The target is a halobacterial output domain-containing protein from Haloarchaeobius.

Target sequence: MAVGTSSGRHAHLSAREVETVPADVTALRHVDQLDDEAFDQFRGLVDGDTVNVQPAEEAPFEDGEVIVHTAYYRVTLR

Starting nanobody, numbered sequentially along the chain: EVQLVESGGGLVQAGGSLRLSCVASGITVERSALAWYRQPPGNERDWVATIVFGFILYADSVKGRFTVSRDNAKNTLYLQMNSLEPEDTATYYCWDHDRQIWGQGTLVTVSS

Predicted structure:
Amino acid sequence: MAVGTSSGRHAHLSAREVETVPADVTALRHVDQLDDEAFDQFRGLVDGDTVNVQPAEEAPFEDGEVIVHTAYYRVTLR
Amino acid sequence: EVQLVESGGGLVQAGGSLRLSCVASGITVERSALAWYRQPPGNERDWVATIVFGFILYADSVKGRFTVSRDNAKNTLYLQMNSLEPEDTATYYCWDHDRQIWGQGTLVTVSS
Repeated sequence: MAVGTSSGRHAHLSAREVETVPADVTALRHVDQLDDEAFDQFRGLVDGDTVNVQPAEEAPFEDGEVIVHTAYYRVTLR
Repeated sequence: EVQLVESGGGLVQAGGSLRLSCVASGITVERSALAWYRQPPGNERDWVATIVFGFILYADSVKGRFTVSRDNAKNTLYLQMNSLEPEDTATYYCWDHDRQIWGQGTLVTVSS
């Protein structure tokens, strides 16, 4: 029957440092373009945490997006 | 030896325009991740704009007023500044992201 996503859909955010911006990148922002909420999540991602966002539609990043900070960080949304 | 040399700063009245240049050597501006930063008197350096690959990003405070461009033949990055405000008064720096190299800066003073 229904495949169980529990109460509300989730998205899992992670990030990894990349040496250059990938050629297939579709979205790119500077860290200073992030609002306070997105920046707080970004700090966790840089520390290696996976961040759970509910509902998934409110994730403040796009899958494959690159954030320019002291390094380049590619965000993955699952 | 990578060098970034900014020029074009000066005194301008509010509402005026100014174009800054950043002449690069040791890198090619076409293939480099470059940025403009500014340091207002007595404050930290603030991000202004970044050009990297096919993307140009602007700080909210300058969107619609400032434009980044480059001249690959002259190996030069430009910052066109329009509708200048006293709050734009700062030393403006060119920065190479990947090499972590700053230029020496050029002073812009906007009088009210």

All structures and binding effects described here are computed predictions, not measurements.

The first design makes the substitution His97Leu in the binder's CDR3. His97 packs against the target's Ala71 and Tyr72, and hydrogen-bonds to Tyr72 and the backbone of His69. The design is predicted to bind far worse than the starting nanobody, which remains the running best. No reliable pose emerges, but leucine's side chain cannot form hydrogen bonds, so losing those of the histidine is a likely cause.

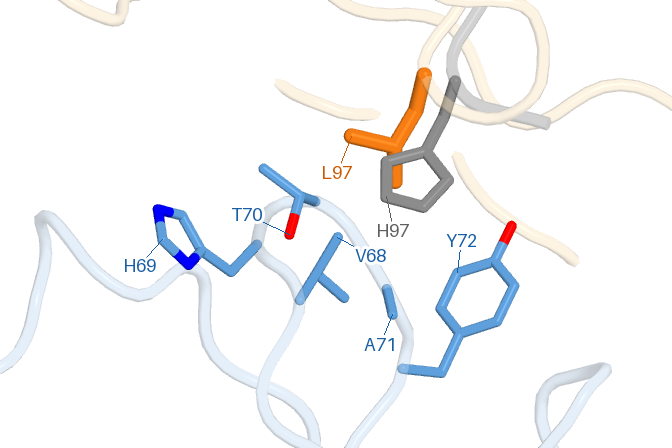
His97Leu beside target residues Val68 to Tyr72, with the old side chain in gray, the new one in orange and the target's residues in blue. Dashes in these pictures mark polar contacts in a single prediction; the description keeps to bonds found in a majority of the models.

In CDR2, Phe55Ser replaces a ring that lies against the target's Val25, Ala27 and Leu28. Predicted binding is reduced, and the substitution is dropped. The binder's placement becomes uncertain. Serine may simply be too short to reach this nonpolar patch.

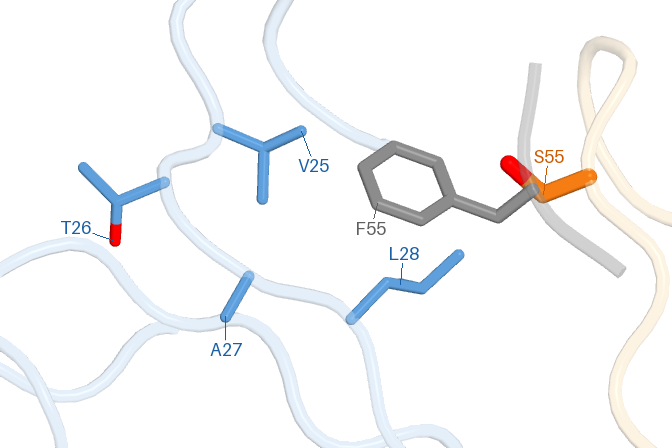
Phe55Ser with the target's Val25, Thr26, Ala27 and Leu28.

Phe53Tyr adds a hydroxyl to another CDR2 ring, which rests on Val21 in a target loop. Predicted binding is essentially unchanged, so Phe53 stays. The tyrosine keeps the packing and gains a hydrogen bond to the Val21 backbone. An exposed hydrogen bond often just replaces one with water, which could explain the lack of benefit.

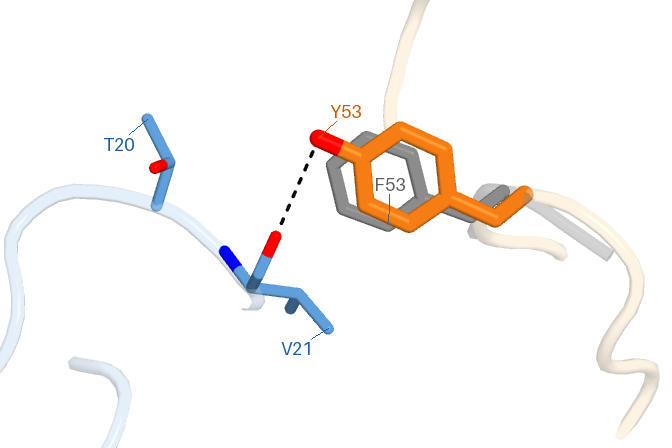
Phe53Tyr next to the target's Thr20 and Val21.

The next design combines Ala33Leu, Tyr58Gly, His97Tyr and Asp98Asn. Ala33 in CDR1 grazes the target's Tyr72, and Tyr58 in CDR2 grazes its Gln33. In CDR3, His97 holds the target's His69, Ala71 and Tyr72, while Asp98 packs on and hydrogen-bonds to Tyr72. Predicted affinity falls sharply, and the set is discarded. The complex cannot be modelled with confidence. Altering both CDR3 partners of Tyr72 is a plausible cause, though the effects of the substitutions cannot be separated.

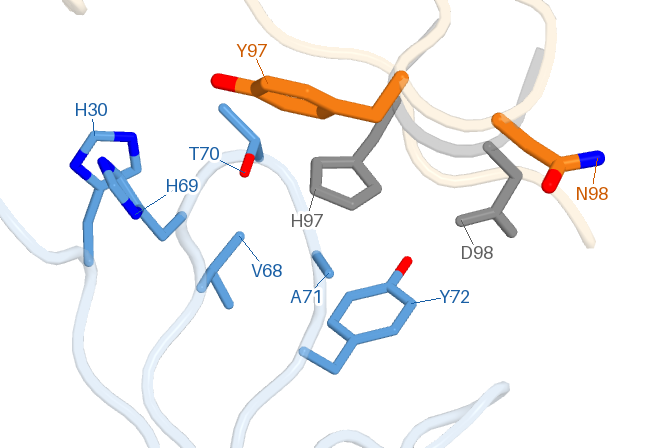
His97Tyr and Asp98Asn, laid onto the earlier design's pose, with the target's His30 and Val68 to Tyr72.

Phe53Val, Phe55Leu, Leu57Met and Asp98Asn are then made together. The binder's Phe53 covers Val21, Phe55 covers Val25, Ala27 and Leu28, and Leu57 lies along the target strand from Leu28 to His30. Asp98 engages the target's Tyr72. This design ranks far lower than the running best and is set aside. With no dependable pose, one can only suggest that reshaping much of the CDR2 surface while removing a CDR3 charge disturbs too much at once.

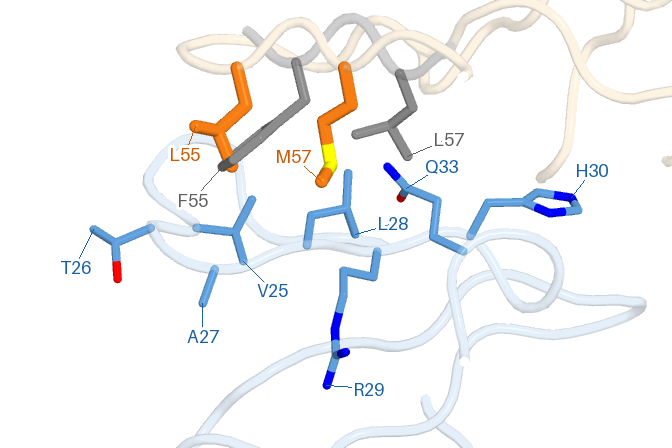
Leu57Met and Phe55Leu near the target's Val25 to His30 and Gln33.

Another combination joins Arg31Thr and Ala33Leu in CDR1 with Phe53Leu and Phe55His in CDR2. Arg31 has no lasting contact with the target, Ala33 only brushes Tyr72, and the phenylalanines cover Val21 and the patch of Val25, Ala27 and Leu28. The design is predicted to bind worse, leaving the starting nanobody in place. Its pose is unresolved, so contacts cannot show which substitution is responsible.

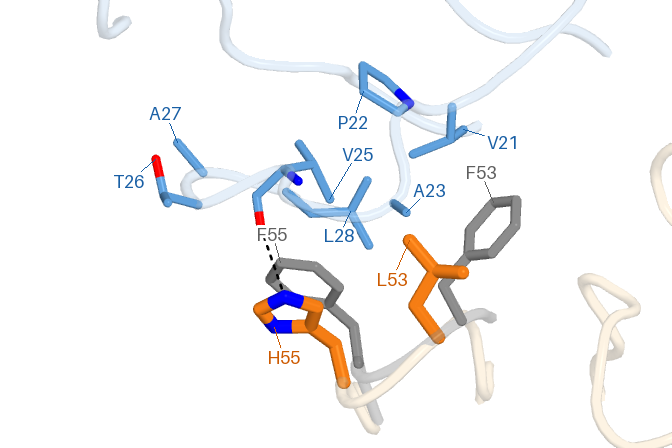
Phe55His and Phe53Leu with the target's Val21 to Ala23 and Val25 to Leu28.

His97Tyr is now tested alone, replacing the ring that packs on the target's Ala71 and Tyr72 and hydrogen-bonds to His69 and Tyr72. Predicted affinity falls, and His97 is retained. Again no convincing pose is found. Tyrosine is aromatic and can hydrogen-bond, but its hydroxyl lies much farther out than histidine's nitrogens, so it probably cannot serve the same partners.

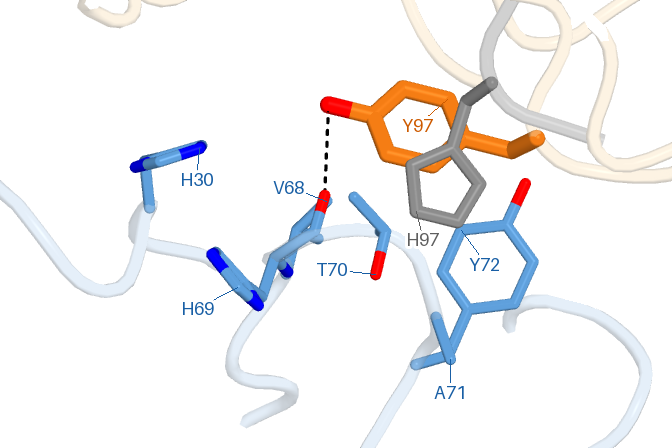
His97Tyr among the target's His30 and Val68 to Tyr72.

Phe55Asn puts a small amide in place of the ring on the target's Val25, Ala27 and Leu28. The design ranks about level with the running best and is not adopted. Asn55 packs only on Leu28, while the binder's Val52 gains contact with Val21. That gain may offset the loss, although the contacts do not clearly explain why asparagine is tolerated and serine is not.

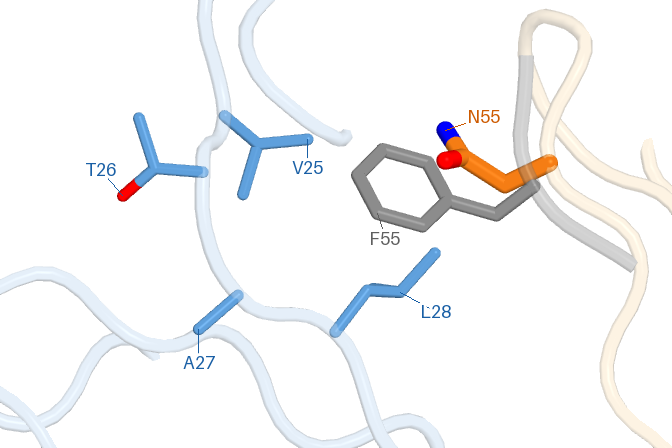
Phe55Asn facing the target's Val25 to Leu28.

Phe53Leu, on its own, exchanges the ring on the target's Val21 for a branched aliphatic side chain. Predicted binding is improved, and this design becomes the running best. Leu53 still packs on Val21, and the binder's Val52 now reaches it too. The smaller side chain may let CDR2 settle more snugly against the target loop.

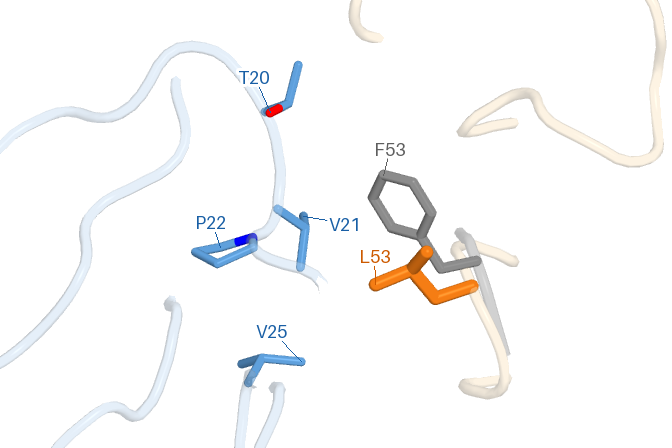
Phe53Leu near the target's Thr20, Val21, Pro22 and Val25.

On that background, Gly54Gln adds a side chain at a CDR2 position that makes no steady contact with the target. Predicted affinity rises, so Gln54 joins Leu53 in the running best. The glutamine only skims the target's Val25, which hardly explains the gain. In this design the binder's Phe55 also contacts Thr26, and the backbone of its Tyr58 hydrogen-bonds to the target's Gln33. Replacing a flexible glycine may steady the loop.

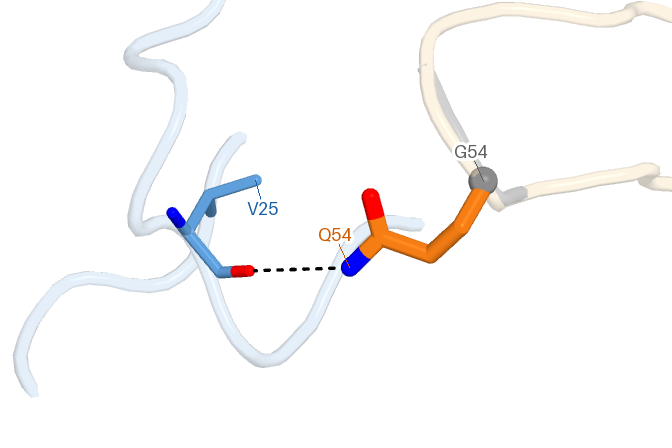
Gly54Gln beside the target's Val25.

Phe55Tyr extends the binder ring that now spans the target's Val25, Thr26, Ala27 and Leu28. The design ranks lower, and Phe55 is kept. Tyr55 reaches only Val25 and Leu28, and the binder's Val52 loses its contact with Leu28. The hydroxyl forms no hydrogen bond to the target, and its extra length may shift the ring.

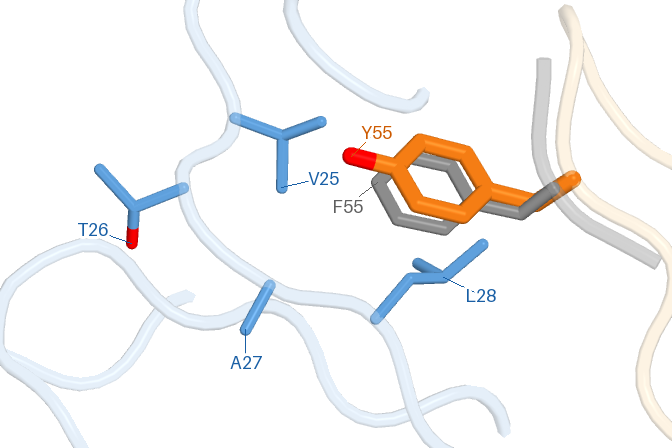
Phe55Tyr against the target's Val25 to Leu28.

Phe55His tries a smaller, polar ring on the same target stretch, Val25 to Leu28. Predicted binding stays about the same, and the running best is unchanged. Like tyrosine, His55 packs on Val25 and Leu28, and the binder's Val52 again leaves Leu28. Because the same contact pattern accompanies different outcomes, contacts alone do not account for the preferences at this position.

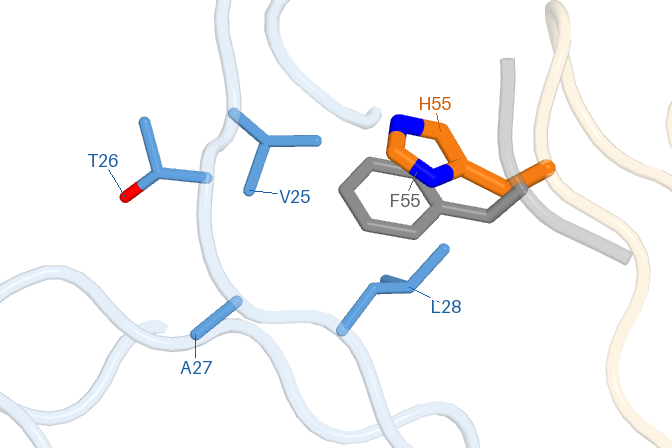
Phe55His with the target's Val25 to Leu28.

Leu53Ile, Phe55Ile, Leu57Val and Tyr58Ser together remodel CDR2. Beforehand, Leu53 touches the target's Val21, Phe55 spans Val25 to Leu28, Leu57 runs along Leu28 to His30, and the Tyr58 backbone hydrogen-bonds to Gln33. Predicted binding is greatly reduced, and none is carried forward. Ile53 adds contact with the target's Ala23, but Ile55 keeps only Val25 and Leu28, Val57 keeps only Leu28, and Ser58 scarcely reaches Gln33. The shorter side chains probably leave the target strand poorly covered, though no single one can be blamed.

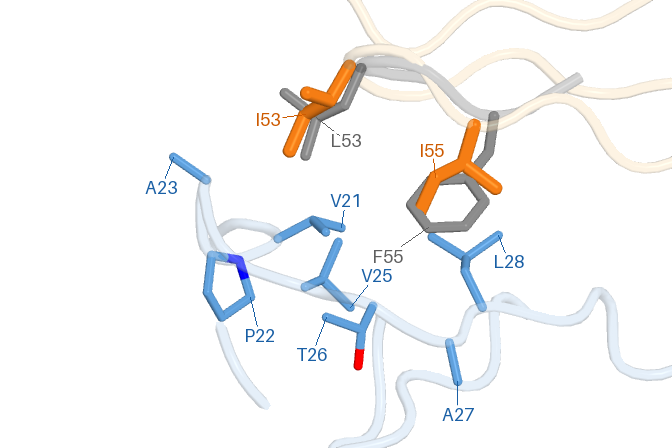
Phe55Ile and Leu53Ile near the target's Val21 to Ala23 and Val25 to Leu28.

Arg31Thr, Ala33Leu, Val52Tyr and Gln100Lys alter all three CDRs. Arg31 makes no stable target contact, Ala33 lightly touches Tyr72, Val52 packs on Val21 and Leu28, and Gln100 just reaches Thr70. The design is predicted to bind better and takes over as the running best.

Leu33 now packs on the target's Tyr72. Tyr52 keeps Val21 and Leu28 and hydrogen-bonds to the Val21 backbone, Lys100 hydrogen-bonds to the Thr70 backbone, and Thr31 remains out of steady contact. In exchange, the binder's Leu53 leaves Val21, Leu57 leaves His30, and Tyr58 loses its hydrogen bond to Gln33. Fuller packing and new bonds to the target's backbone plausibly outweigh these losses, but the credit belongs to the set as a whole.

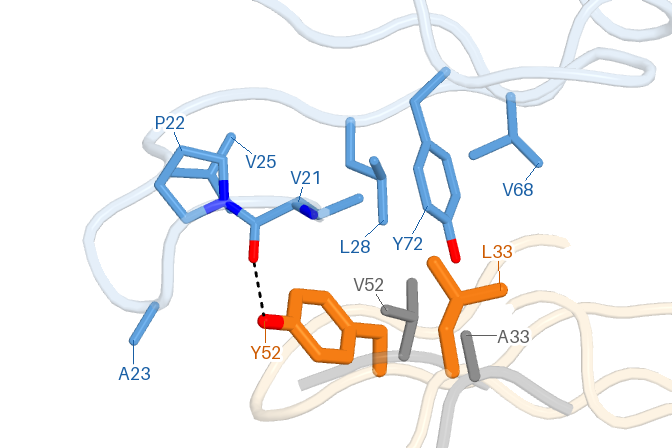
Val52Tyr and Ala33Leu with the target's Val21 to Ala23, Val25, Leu28, Val68 and Tyr72.

His97Ile returns to the binder histidine, which still packs on the target's Ala71 and Tyr72 and hydrogen-bonds to Tyr72 and the His69 backbone. Predicted affinity falls steeply, so the substitution is rejected. Ile97 packs on Thr70, Ala71 and Tyr72 but makes no hydrogen bonds. Together with the leucine and tyrosine results, this suggests that the site needs precisely placed polar atoms, for which packing cannot compensate.

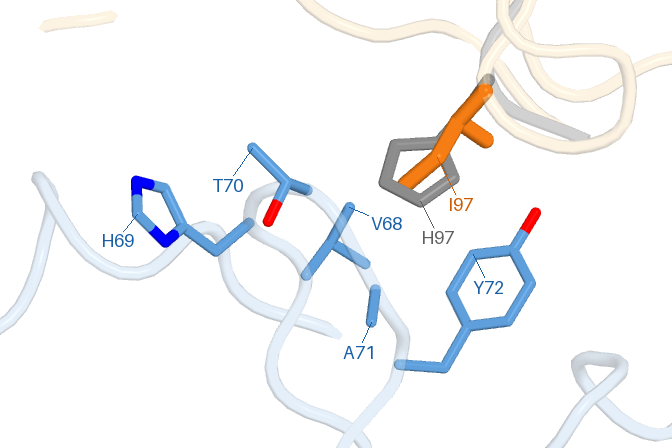
His97Ile beside the target's Val68 to Tyr72.

A further design combines Leu33Trp, Tyr58Lys, His97Ser and Asp98Met. The binder's Leu33, His97 and Asp98 all contact the target's Tyr72, His97 also engages His69 and Ala71, and Tyr58 brushes Gln33. It ranks far lower, and the running best stands. No trustworthy pose is obtained. Losing the histidine and aspartate hydrogen bonds while crowding Tyr72 with a tryptophan could explain this, although the individual effects are unknown.

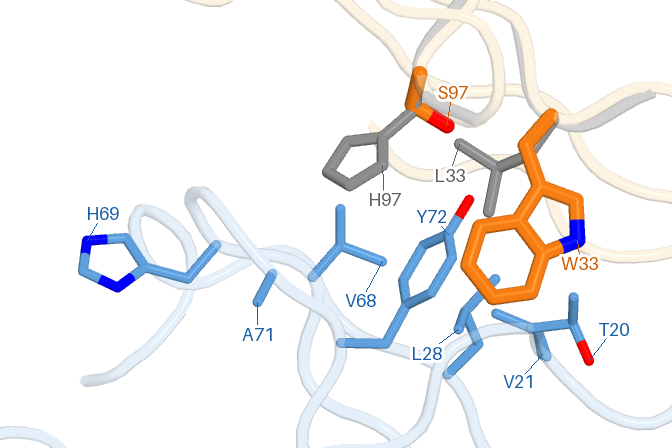
Leu33Trp and His97Ser, laid onto the earlier design's pose, with the target's Thr20, Val21, Leu28, Val68, His69, Ala71 and Tyr72.

The best design overall carries Arg31Thr, Ala33Leu, Val52Tyr, Phe53Leu, Gly54Gln and Gln100Lys. It is predicted to bind far better than the starting nanobody, and its interface is modelled with confidence.

Final sequence: EVQLVESGGGLVQAGGSLRLSCVASGITVETSLLAWYRQPPGNERDWVATIYLQFILYADSVKGRFTVSRDNAKNTLYLQMNSLEPEDTATYYCWDHDRKIWGQGTLVTVSS

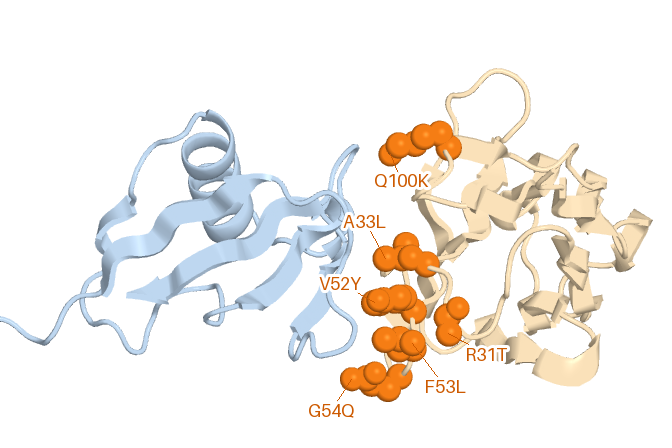
The whole final complex, with the target in pale blue, the binder in pale orange and the side chains that differ from the start as orange spheres.

Against this target, the predictions favor a polar anchor on the segment from His69 to Tyr72. Histidine at binder position 97 is the clearest requirement, since leucine, isoleucine and tyrosine each reduce predicted binding. Asp98 adds a hydrogen bond to the target's Tyr72, and every design that replaces it ranks far lower, though it is never changed alone. Nearby, Leu33 packs on Tyr72 and Lys100 bonds to the Thr70 backbone, both supported only as part of a combination.

The predictions also favor well-fitted, largely nonpolar CDR2 coverage of the target from Val21 to Arg29. Tyr52, from that same combination, bridges Val21 and Leu28. Leucine is preferred to an aromatic ring at position 53 and ends up against Ala23, while glutamine is preferred to glycine at 54. Phe55 covers Val25 to Leu28, and Leu57 covers Leu28 and Arg29. Position 55 tolerates asparagine or histidine without gain, but serine and tyrosine rank lower. In the framework, Tyr37 hydrogen-bonds to the target's His30, and Trp47 packs on His30, Asp32 and Gln33; neither is varied, so their importance is inferred from contacts alone. The changes to avoid, by these predictions, are replacing His97 and shrinking several CDR2 side chains at once.